Designing an antibody Fv against a Wohlfahrtiimonas effector binding domain-containing protein

The surface covered by this antibody is a largely helical patch on an effector binding domain-containing protein from Wohlfahrtiimonas. A lysine-rich helix and the loop leading into it lie beside a group of aromatic and aliphatic side chains. All structures here are modelled, and every effect on binding is a computed judgement of the modelled interface rather than a measurement.

The target sequence is: MLQPILSLRTNNFSDPKIIKKVTDLWAKALKTLTDHHGSIYGVYHNYDSNYQGDYDLSISITTEQLQDNTITLGHNYREFPIALNQPSSIVEVWQNIWQMEKNGELDRQYDADYEEYRSDGKVSIFISLKS

The starting Fv is: VH: QVQLLESGAELARPGASVKLSCKASGYFSPFQAMQWVRQRPGQGLEWIGAILFTNGLTRYSQKFKGKATLTADTSSSTASMQLSSLASEDSAVYYCARLAFDESYWGQGTSVTVSS VL: DIQMTQSPSSLSASLGGKVTITCKANQDIEDDLAWYQHKPGKGPRLLIYYGTNRASGISSRFSGSGSGRDYSFSISNLEPEDAATYYCLQRYDDAWTFGGGTKLEIK

Predicted starting complex, target first:
Amino acid sequence: MLQPILSLRTNNFSDPKIIKKVTDLWAKALKTLTDHHGSIYGVYHNYDSNYQGDYDLSISITTEQLQDNTITLGHNYREFPIALNQPSSIVEVWQNIWQMEKNGELDRQYDADYEEYRSDGKVSIFISLKS
Amino acid sequence: QVQLLESGAELARPGASVKLSCKASGYFSPFQAMQWVRQRPGQGLEWIGAILFTNGLTRYSQKFKGKATLTADTSSSTASMQLSSLASEDSAVYYCARLAFDESYWGQGTSVTVSS
Amino acid sequence: DIQMTQSPSSLSASLGGKVTITCKANQDIEDDLAWYQHKPGKGPRLLIYYGTNRASGISSRFSGSGSGRDYSFSISNLEPEDAATYYCLQRYDDAWTFGGGTKLEIK
């Protein structure tokens, strides 16, 4: 289970404040998480539709305690690791995910997807799939 | 703890292009944005634009649309700004900066001189 | 782009005194205004964010106030090191705008 520290609602294509909102969110969350030693998660959820629609972004950490806003993950995820030696890899991986979806190669559930930022510096994107 | 290291000074002819770079160190860069600001001699600060590393999204001051092009390389934590069709009024010091929330980190500034 | 009008463009004041600088936006910017100090040969230094909050390590001699479209910045008990150019910066959306700046001289 993932526990949000801070959240916002935005749209990749139509929010004129997305850069400000996302960067302030991460800066505030990381300041709160100064003593945290595990993975930090960027969770994309509460989608209005698909990747073109509005969604929530919640900076989260793992939890064993259920609260009203605790995010319960789905059952079937595909991992997309970020290649450490490739420029702009996370942007390119998201673009590839969207292209794969358009091509019918990826059947996304749109319940909750996440980026995992490990303490060792490795990053992966996890996409929820329909069974 | 964030440090921003900009590329070296540029001398260019009118009509040319230059590419300035800014490398960030010290923290998680992929979810960060880079701001670009200039100051012409004897003038105030001018905001040029911003780029978000995580998705490459850019925003520009209306004045700099068509003049500046921002790119980012997340794996090397490097942002770049290309200035095109240089004119004498583009002679300035150009800063990269990280200006989110209560953060204020600035590069050392890169001088661009445009002369005939 | 949001227009920012900063006043005055220059100021001269005595040690120990107080000055006030203003910025006016051409629309509501919902308190998302920062104040910067810029000295020759140094990078700009954040003093105030969100209209009223002092940045870490900034003396209580610096203060910000205002809301909506109208914002003020004050320095009390002026010191020689306060000689600088001061800028407001609106950060309401992704397209930011500096004010024109105020050059402060200490006499």
């Amino acid at each position: 289970m993932l526990q949000p520290i801070l959240s916002l609602r935005t749209n990749n294509f139509s929010d004129p404040k997305i850069i400000k909102k996302v960067t302030d969110l991460w800066a505030k969350a990381l300041k709160t998480l100064t003593d945290h030693h595990g993975s930090i998660y960027g969770v994309y959820h509460n989608y209005d539709s698909n990747y073109q629609g509005d969604y929530d972004l919640s900076i989260s950490i793992t939890t064993e305690q259920l609260q009203d806003n605790t995010i319960t993950l789905g059952h079937n995820y595909r991992e997309f690791p970020i290649a450490l030696n490739q420029p702009s890899s996370i942007v390119e991986v998201w673009q590839n995910i969207w292209q794969m979806e358009k091509n019918g190669e990826l059947d996304r559930q749109y319940d909750a997807d996440y980026e995992e930022y490990r303490s060792d510096g490795k990053v992966s994107i996890f996409i929820s799939l329909k069974s | 703890q964030v440090q921003l290291l900009e590329s070296g000074a540029e001398l260019a002819r009118p009509g040319a292009s230059v590419k300035l770079s800014c490398k960030a160190s010290g923290y998680f860069s992929p979810f960060q944005a880079m701001q670009w600001v200039r100051q012409r001699p004897g003038q105030g600060l001018e905001w040029i634009g911003a780029i978000l590393f995580t998705n490459g999204l850019t925003r520009y001051s209306q004045k700099f649309k068509g003049k500046a092009t921002l790119t980012a390389d997340t794996s090397s934590s490097t942002a770049s700004m290309q200035l095109s069709s240089l004119a004498s009024e583009d002679s300035a010091v150009y800063y990269c900066a990280r200006l989110a929330f209560d953060e204020s980190y600035w590069g050392q500034g890169t001088s661009v001189t445009v002369s005939s | 782009d949001i227009q920012m009008t900063q006043s005055p463009s220059s100021l001269s004041a005595s040690l120990g005194g107080k000055v006030t600088i203003t910025c006016k936006a051409n629309q509501d910017i919902e308190d998302d205004l920062a104040w910067y100090q810029h000295k020759p040969g140094k990078g700009p230094r954040l003093l105030i964010y969100y209209g009223t909050n002092r940045a870490s390590g900034i003396s209580s001699r610096f203060s910000g106030s205002g809301s909506g479209r109208d914002y003020s910045f004050s320095i009390s008990n002026l010191e020689p090191e306060d000689a600088a150019t001061y800028y407001c910066l609106q950060r309401y959306d992704d397209a930011w705008t500096f004010g024109g700046g105020t050059k402060l001289e200490i006499k």

Numbering runs sequentially along each chain. H: and L: mark the binder's heavy and light chains, and unprefixed residues belong to the target. Each variant is built on, and compared with, the current lead, which is initially the starting Fv.

The first variant changes H: asparagine 55 to glutamate and L: aspartate 93 to tyrosine, and predicted binding holds about steady. In CDR-H2, both side chains only graze the target. In CDR-L3, the tyrosine keeps the aspartate's contact with Lys17 and also reaches Pro16. Contacts gained and lost elsewhere may cancel out, and the lead stays.

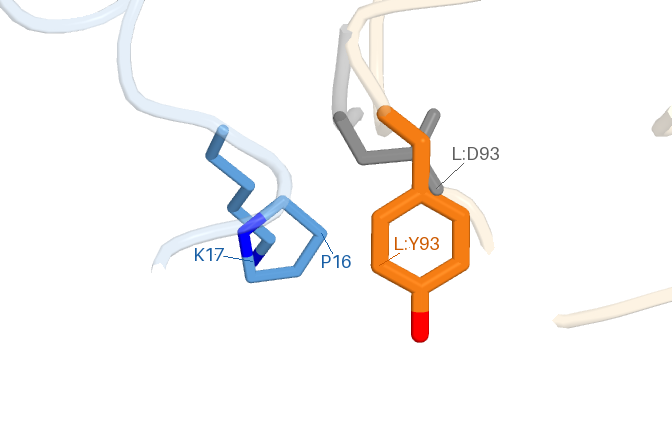
L: aspartate 93 to tyrosine beside Pro16 and Lys17, with the old side chain gray, the new one orange and target residues blue. In every panel, a dashed line is a polar contact in that particular model; a bond that most other predictions lack is treated as absent in the text.

Changing H: alanine 33 to leucine, H: leucine 52 to methionine and L: aspartate 94 to glutamate is a heavy loser for predicted binding. No reliable pose emerges. In the lead, H:Leu52 rests against Ile19, and L:Asp94 hydrogen bonds to the backbone of Ile18, Ile19 and Lys20. A short carboxylate suits such a helix start, so the longer glutamate may overshoot, although the three mutations cannot be separated.

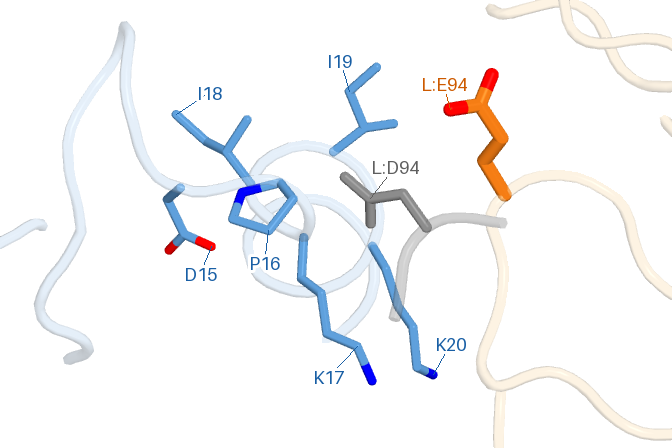
L: aspartate 94 to glutamate, with the stretch from Asp15 to Lys20.

Pairing H: alanine 33 to leucine with H: phenylalanine 101 to tyrosine likely leaves complex formation unaffected. The leucine, in CDR-H1, settles against Ile19 and Thr23, while H:Leu52 loses Ile19. The tyrosine, in CDR-H3, keeps Ala27 and Lys28 but gives up the backbone hydrogen bond to Asp24. H:Leu33 is tolerated here, which shifts suspicion for the previous result toward its partners.

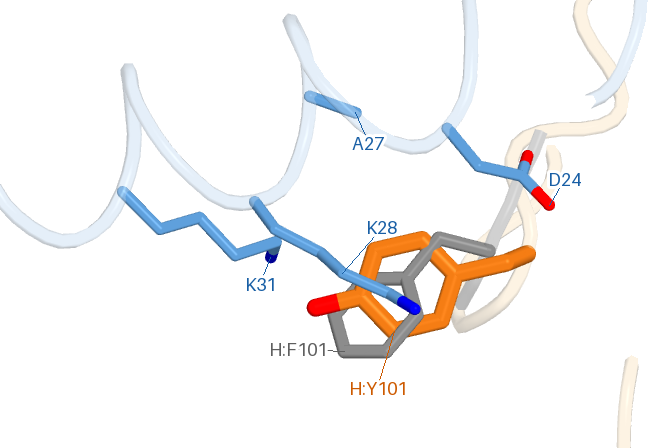
H: phenylalanine 101 to tyrosine near Asp24, Ala27, Lys28 and Lys31.

After H: arginine 59 to lysine and L: aspartate 93 to glutamate, predicted binding is reduced. The CDR-H2 arginine hydrogen bonds to the backbone of Asp15, whereas the lysine lies against Ile19. L:Glu93 still touches Lys17, so the lost hydrogen bond is a plausible cost of these conservative swaps.

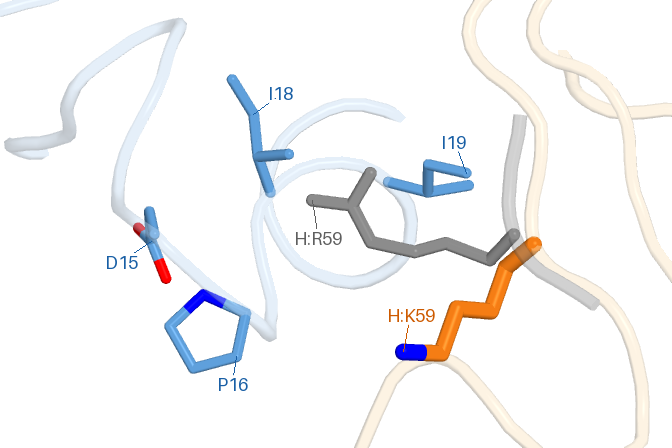
H: arginine 59 to lysine near Asp15, Pro16, Ile18 and Ile19.

If L: arginine 91 to threonine and L: aspartate 93 to threonine are tested together, they are expected to come out behind the current lead. Position L:91 only brushes Lys20 with either side chain, and L:Thr93 loosens the contact with Lys17. These small changes explain little.

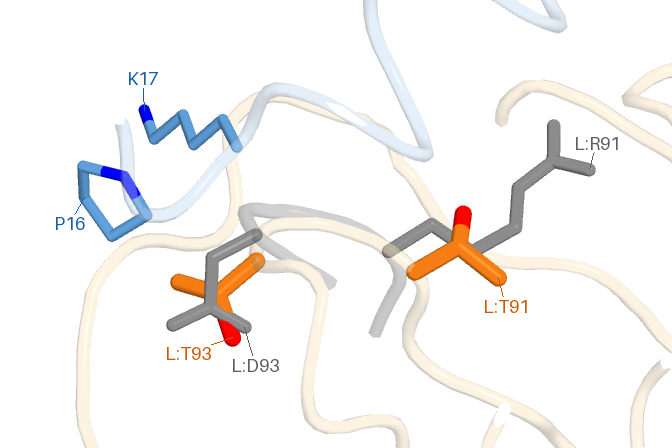
L: aspartate 93 to threonine and L: arginine 91 to threonine, shown with Pro16 and Lys17.

H: glycine 56 to glutamine, H: arginine 59 to histidine and L: aspartate 93 to alanine, placed in the current lead, shift predicted binding sharply downward. The model finds no dependable pose. Histidine may be too short to reach Asp15, and the glycine, which makes no lasting contact, may be needed to shape CDR-H2.

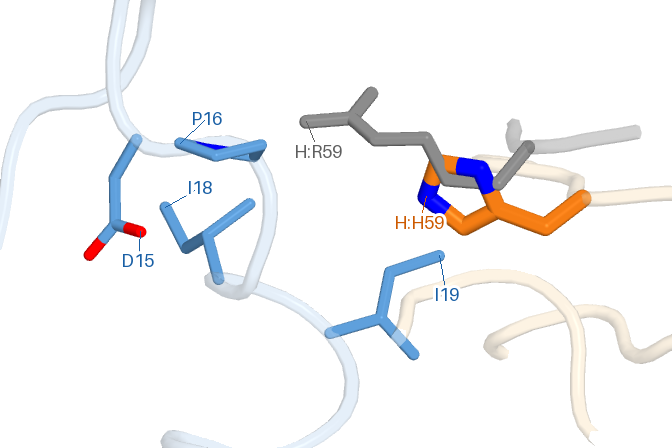
H: arginine 59 to histidine, with Asp15, Pro16, Ile18 and Ile19.

The next variant changes H: phenylalanine 28 to methionine, H: phenylalanine 31 to proline and H: alanine 33 to glycine, and predicted binding improves. Neither H:Met28 nor H:Pro31 holds a steady contact, although H:Phe31 had rested on Trp26. The backbone of H:Gly33 hydrogen bonds to Thr23, L:Glu30 forms a salt bridge with Lys17, and L:Arg91 engages Lys20. A slimmer CDR-H1 may let both chains seat better. All three mutations pass into the new lead.

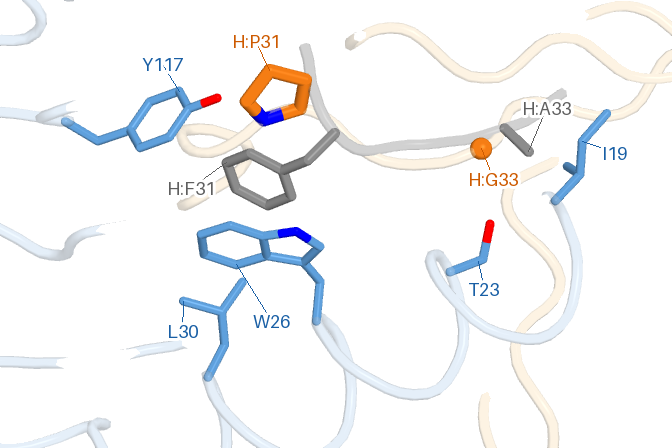
H: phenylalanine 31 to proline and H: alanine 33 to glycine, with Ile19, Thr23, Trp26, Leu30 and Tyr117.

The combination of H: glutamine 32 to phenylalanine, H: alanine 100 to threonine and L: arginine 91 to threonine is a predicted loser. H:Phe32 meets Thr23 where the glutamine met Trp26, and H:Thr100 presses against Ala27. L:Thr91 keeps the backbone hydrogen bond to Lys20 but cannot make the arginine's salt bridge to Asp24. The Lys17 salt bridge also disappears, suggesting a weakened light-chain grip.

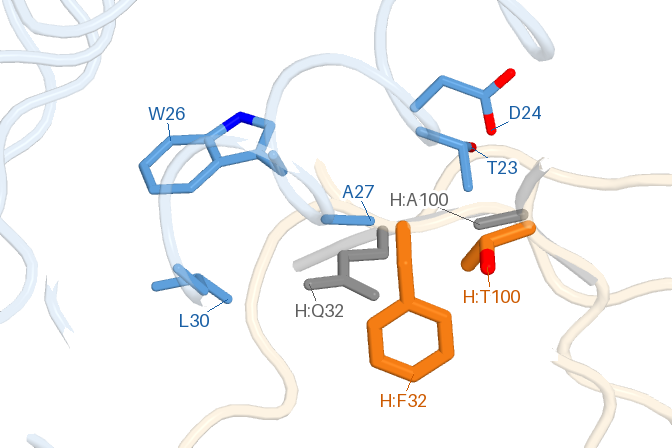
H: glutamine 32 to phenylalanine and H: alanine 100 to threonine, with Thr23, Asp24, Trp26, Ala27 and Leu30.

Changing H: proline 31 to leucine, H: threonine 54 to leucine and H: alanine 100 to threonine likely disfavors complex formation. H:Leu31 finds no steady partner, H:Leu54 reaches Trp94 and Trp98, and H:Thr100 meets Thr23 and Ala27. Despite this added packing, L:Glu30 lets go of Lys17, perhaps because the extra bulk alters how the Fv sits.

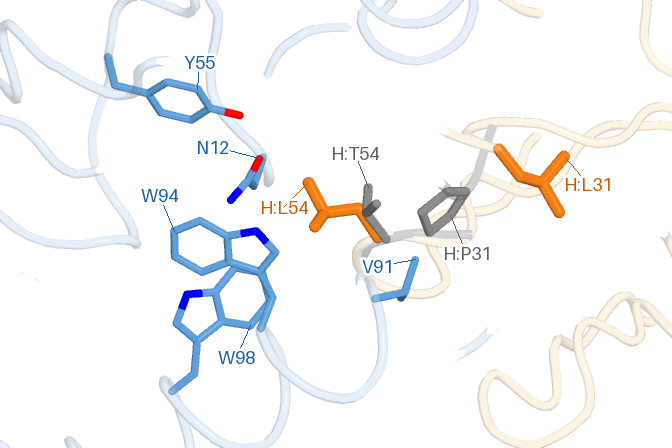
H: threonine 54 to leucine and H: proline 31 to leucine near Asn12, Val91, Trp94 and Trp98, with the old binder laid onto the new pose.

With H: proline 30 to glutamine and L: glutamate 30 to arginine, predicted binding is essentially unchanged. The proline's packing against Trp26 and Tyr117 is lost, but H:Met28 and H:Pro31 appear to take over. L:Arg30, in CDR-L1, abandons Lys17, so that salt bridge alone seems dispensable. The lead stays.

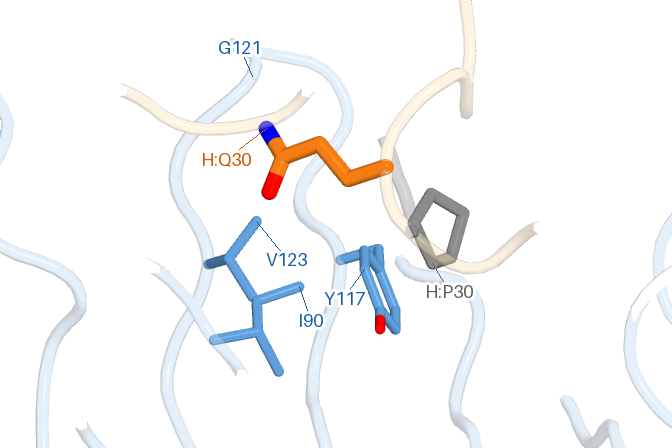
H: proline 30 to glutamine near Ile90, Tyr117, Gly121 and Val123, with the old binder laid onto the new pose.

A variant with H: leucine 57 to isoleucine and H: phenylalanine 101 to glutamate is expected to come out level with the current lead. The CDR-H2 isoleucine keeps Ile18 and adds Asn12. The glutamate retains the backbone hydrogen bond to Asp24, but it gives up the ring's packing and brings a like charge close to that aspartate.

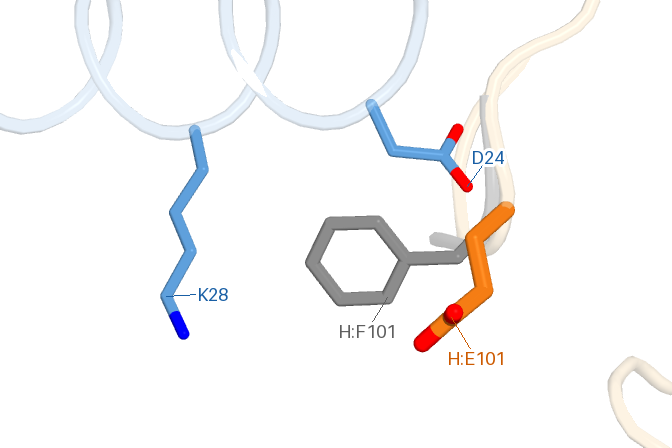
H: phenylalanine 101 to glutamate beside Asp24 and Lys28.

H: glutamine 32 to phenylalanine and H: phenylalanine 101 to glutamate, placed in the current lead, shift predicted binding favorably. H:Phe32 now nestles against Trp26, Leu30 and Tyr117, a good setting for an aromatic ring. H:Glu101 forms a salt bridge with Lys28, which may offset its closeness to Asp24. Each mutation appeared earlier with other partners and without a gain, so the credit goes to the pair, which is carried forward.

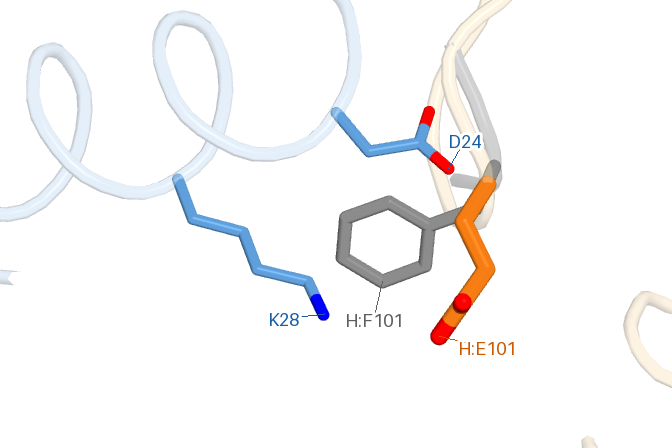
H: phenylalanine 101 to glutamate, shown with Asp24 and Lys28.

The following variant changes H: leucine 57 to isoleucine and L: arginine 91 to threonine, and predicted binding deteriorates. The isoleucine loses Ile19, while the threonine loses both the Asp24 salt bridge and the backbone bond to Lys20. The pose shifts, and H:Glu101 turns from Lys28 to Lys20, which L:Asp32 releases. The arginine may help hold this charge network in register.

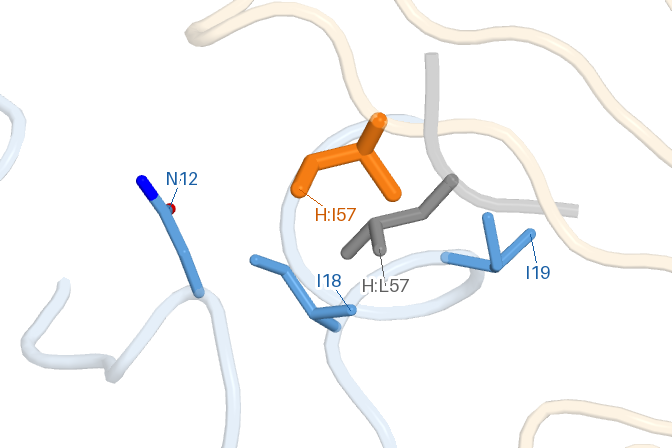
H: leucine 57 to isoleucine near Asn12, Ile18 and Ile19.

L: arginine 91 to threonine with L: aspartate 93 to asparagine is a loser for predicted binding. Position L:93 makes only glancing contact before and after. The Asp24 salt bridge goes again, and L:Asp32 and L:Tyr92 lose their polar links to Lys20. Every variant containing L:Thr91 falls behind, which implicates it even though it is never tried alone.

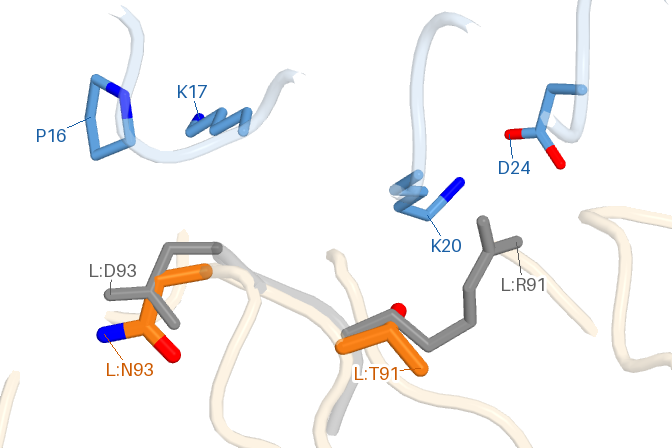
L: arginine 91 to threonine and L: aspartate 93 to asparagine, with Pro16, Lys17, Lys20 and Asp24.

Changing H: alanine 100 to threonine, L: aspartate 93 to asparagine and L: tryptophan 96 to leucine likely disfavors complex formation. L:Asn93 stays peripheral, and the leucine cannot replace the tryptophan's contact with Lys20. H:Thr100 meets Ala27, and the Lys17 salt bridge is lost, as in each variant with this threonine. There may be little room for branching so near the helix.

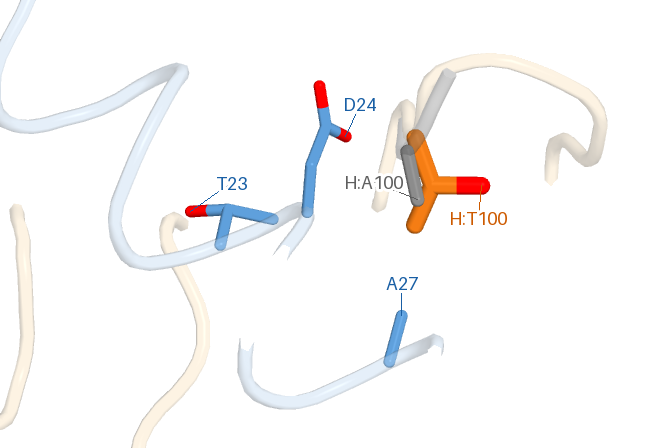
H: alanine 100 to threonine near Thr23, Asp24 and Ala27.

The best design overall thus carries H:Met28, H:Pro31, H:Phe32, H:Gly33 and H:Glu101, with the light chain unchanged. It is predicted to bind far better than the starting Fv, through a confidently modelled interface.

Its sequence is: VH: QVQLLESGAELARPGASVKLSCKASGYMSPPFGMQWVRQRPGQGLEWIGAILFTNGLTRYSQKFKGKATLTADTSSSTASMQLSSLASEDSAVYYCARLAEDESYWGQGTSVTVSS VL: DIQMTQSPSSLSASLGGKVTITCKANQDIEDDLAWYQHKPGKGPRLLIYYGTNRASGISSRFSGSGSGRDYSFSISNLEPEDAATYYCLQRYDDAWTFGGGTKLEIK

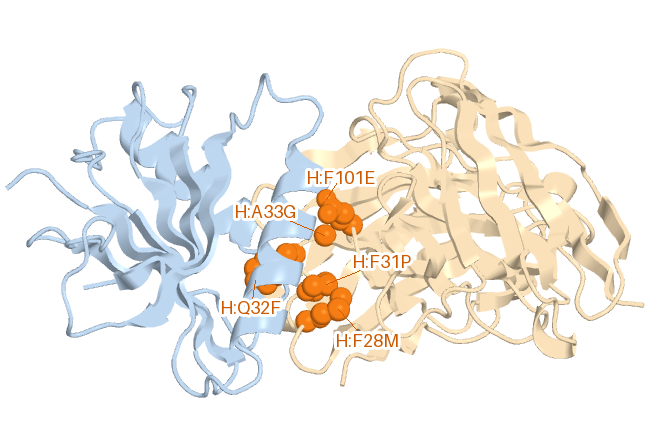
The final complex, with the target pale blue, the binder pale orange and side chains that differ from the start as orange spheres.

The predictions favor a binder that matches the charges along the helix. Acidic L:Glu30, L:Asp32 and H:Glu101 meet Lys17, Lys20 and Lys28 respectively, H:Asp102 and H:Glu103 share Lys31, and L:Arg91 answers Asp24. A short aspartate at L:94 caps the start of the helix, with aromatic L:Tyr92 and L:Trp96 against Lys17 and Lys20. Nonpolar patches take nonpolar partners: H:Leu52 and H:Leu57 around Ile19, and H:Phe32, in a slimmed CDR-H1, against Trp26, Leu30 and Tyr117. On the evidence of combined mutations, the predictions discourage threonine at L:91 or H:100, lengthening L:Asp94, shrinking L:Trp96 and replacing H:Arg59.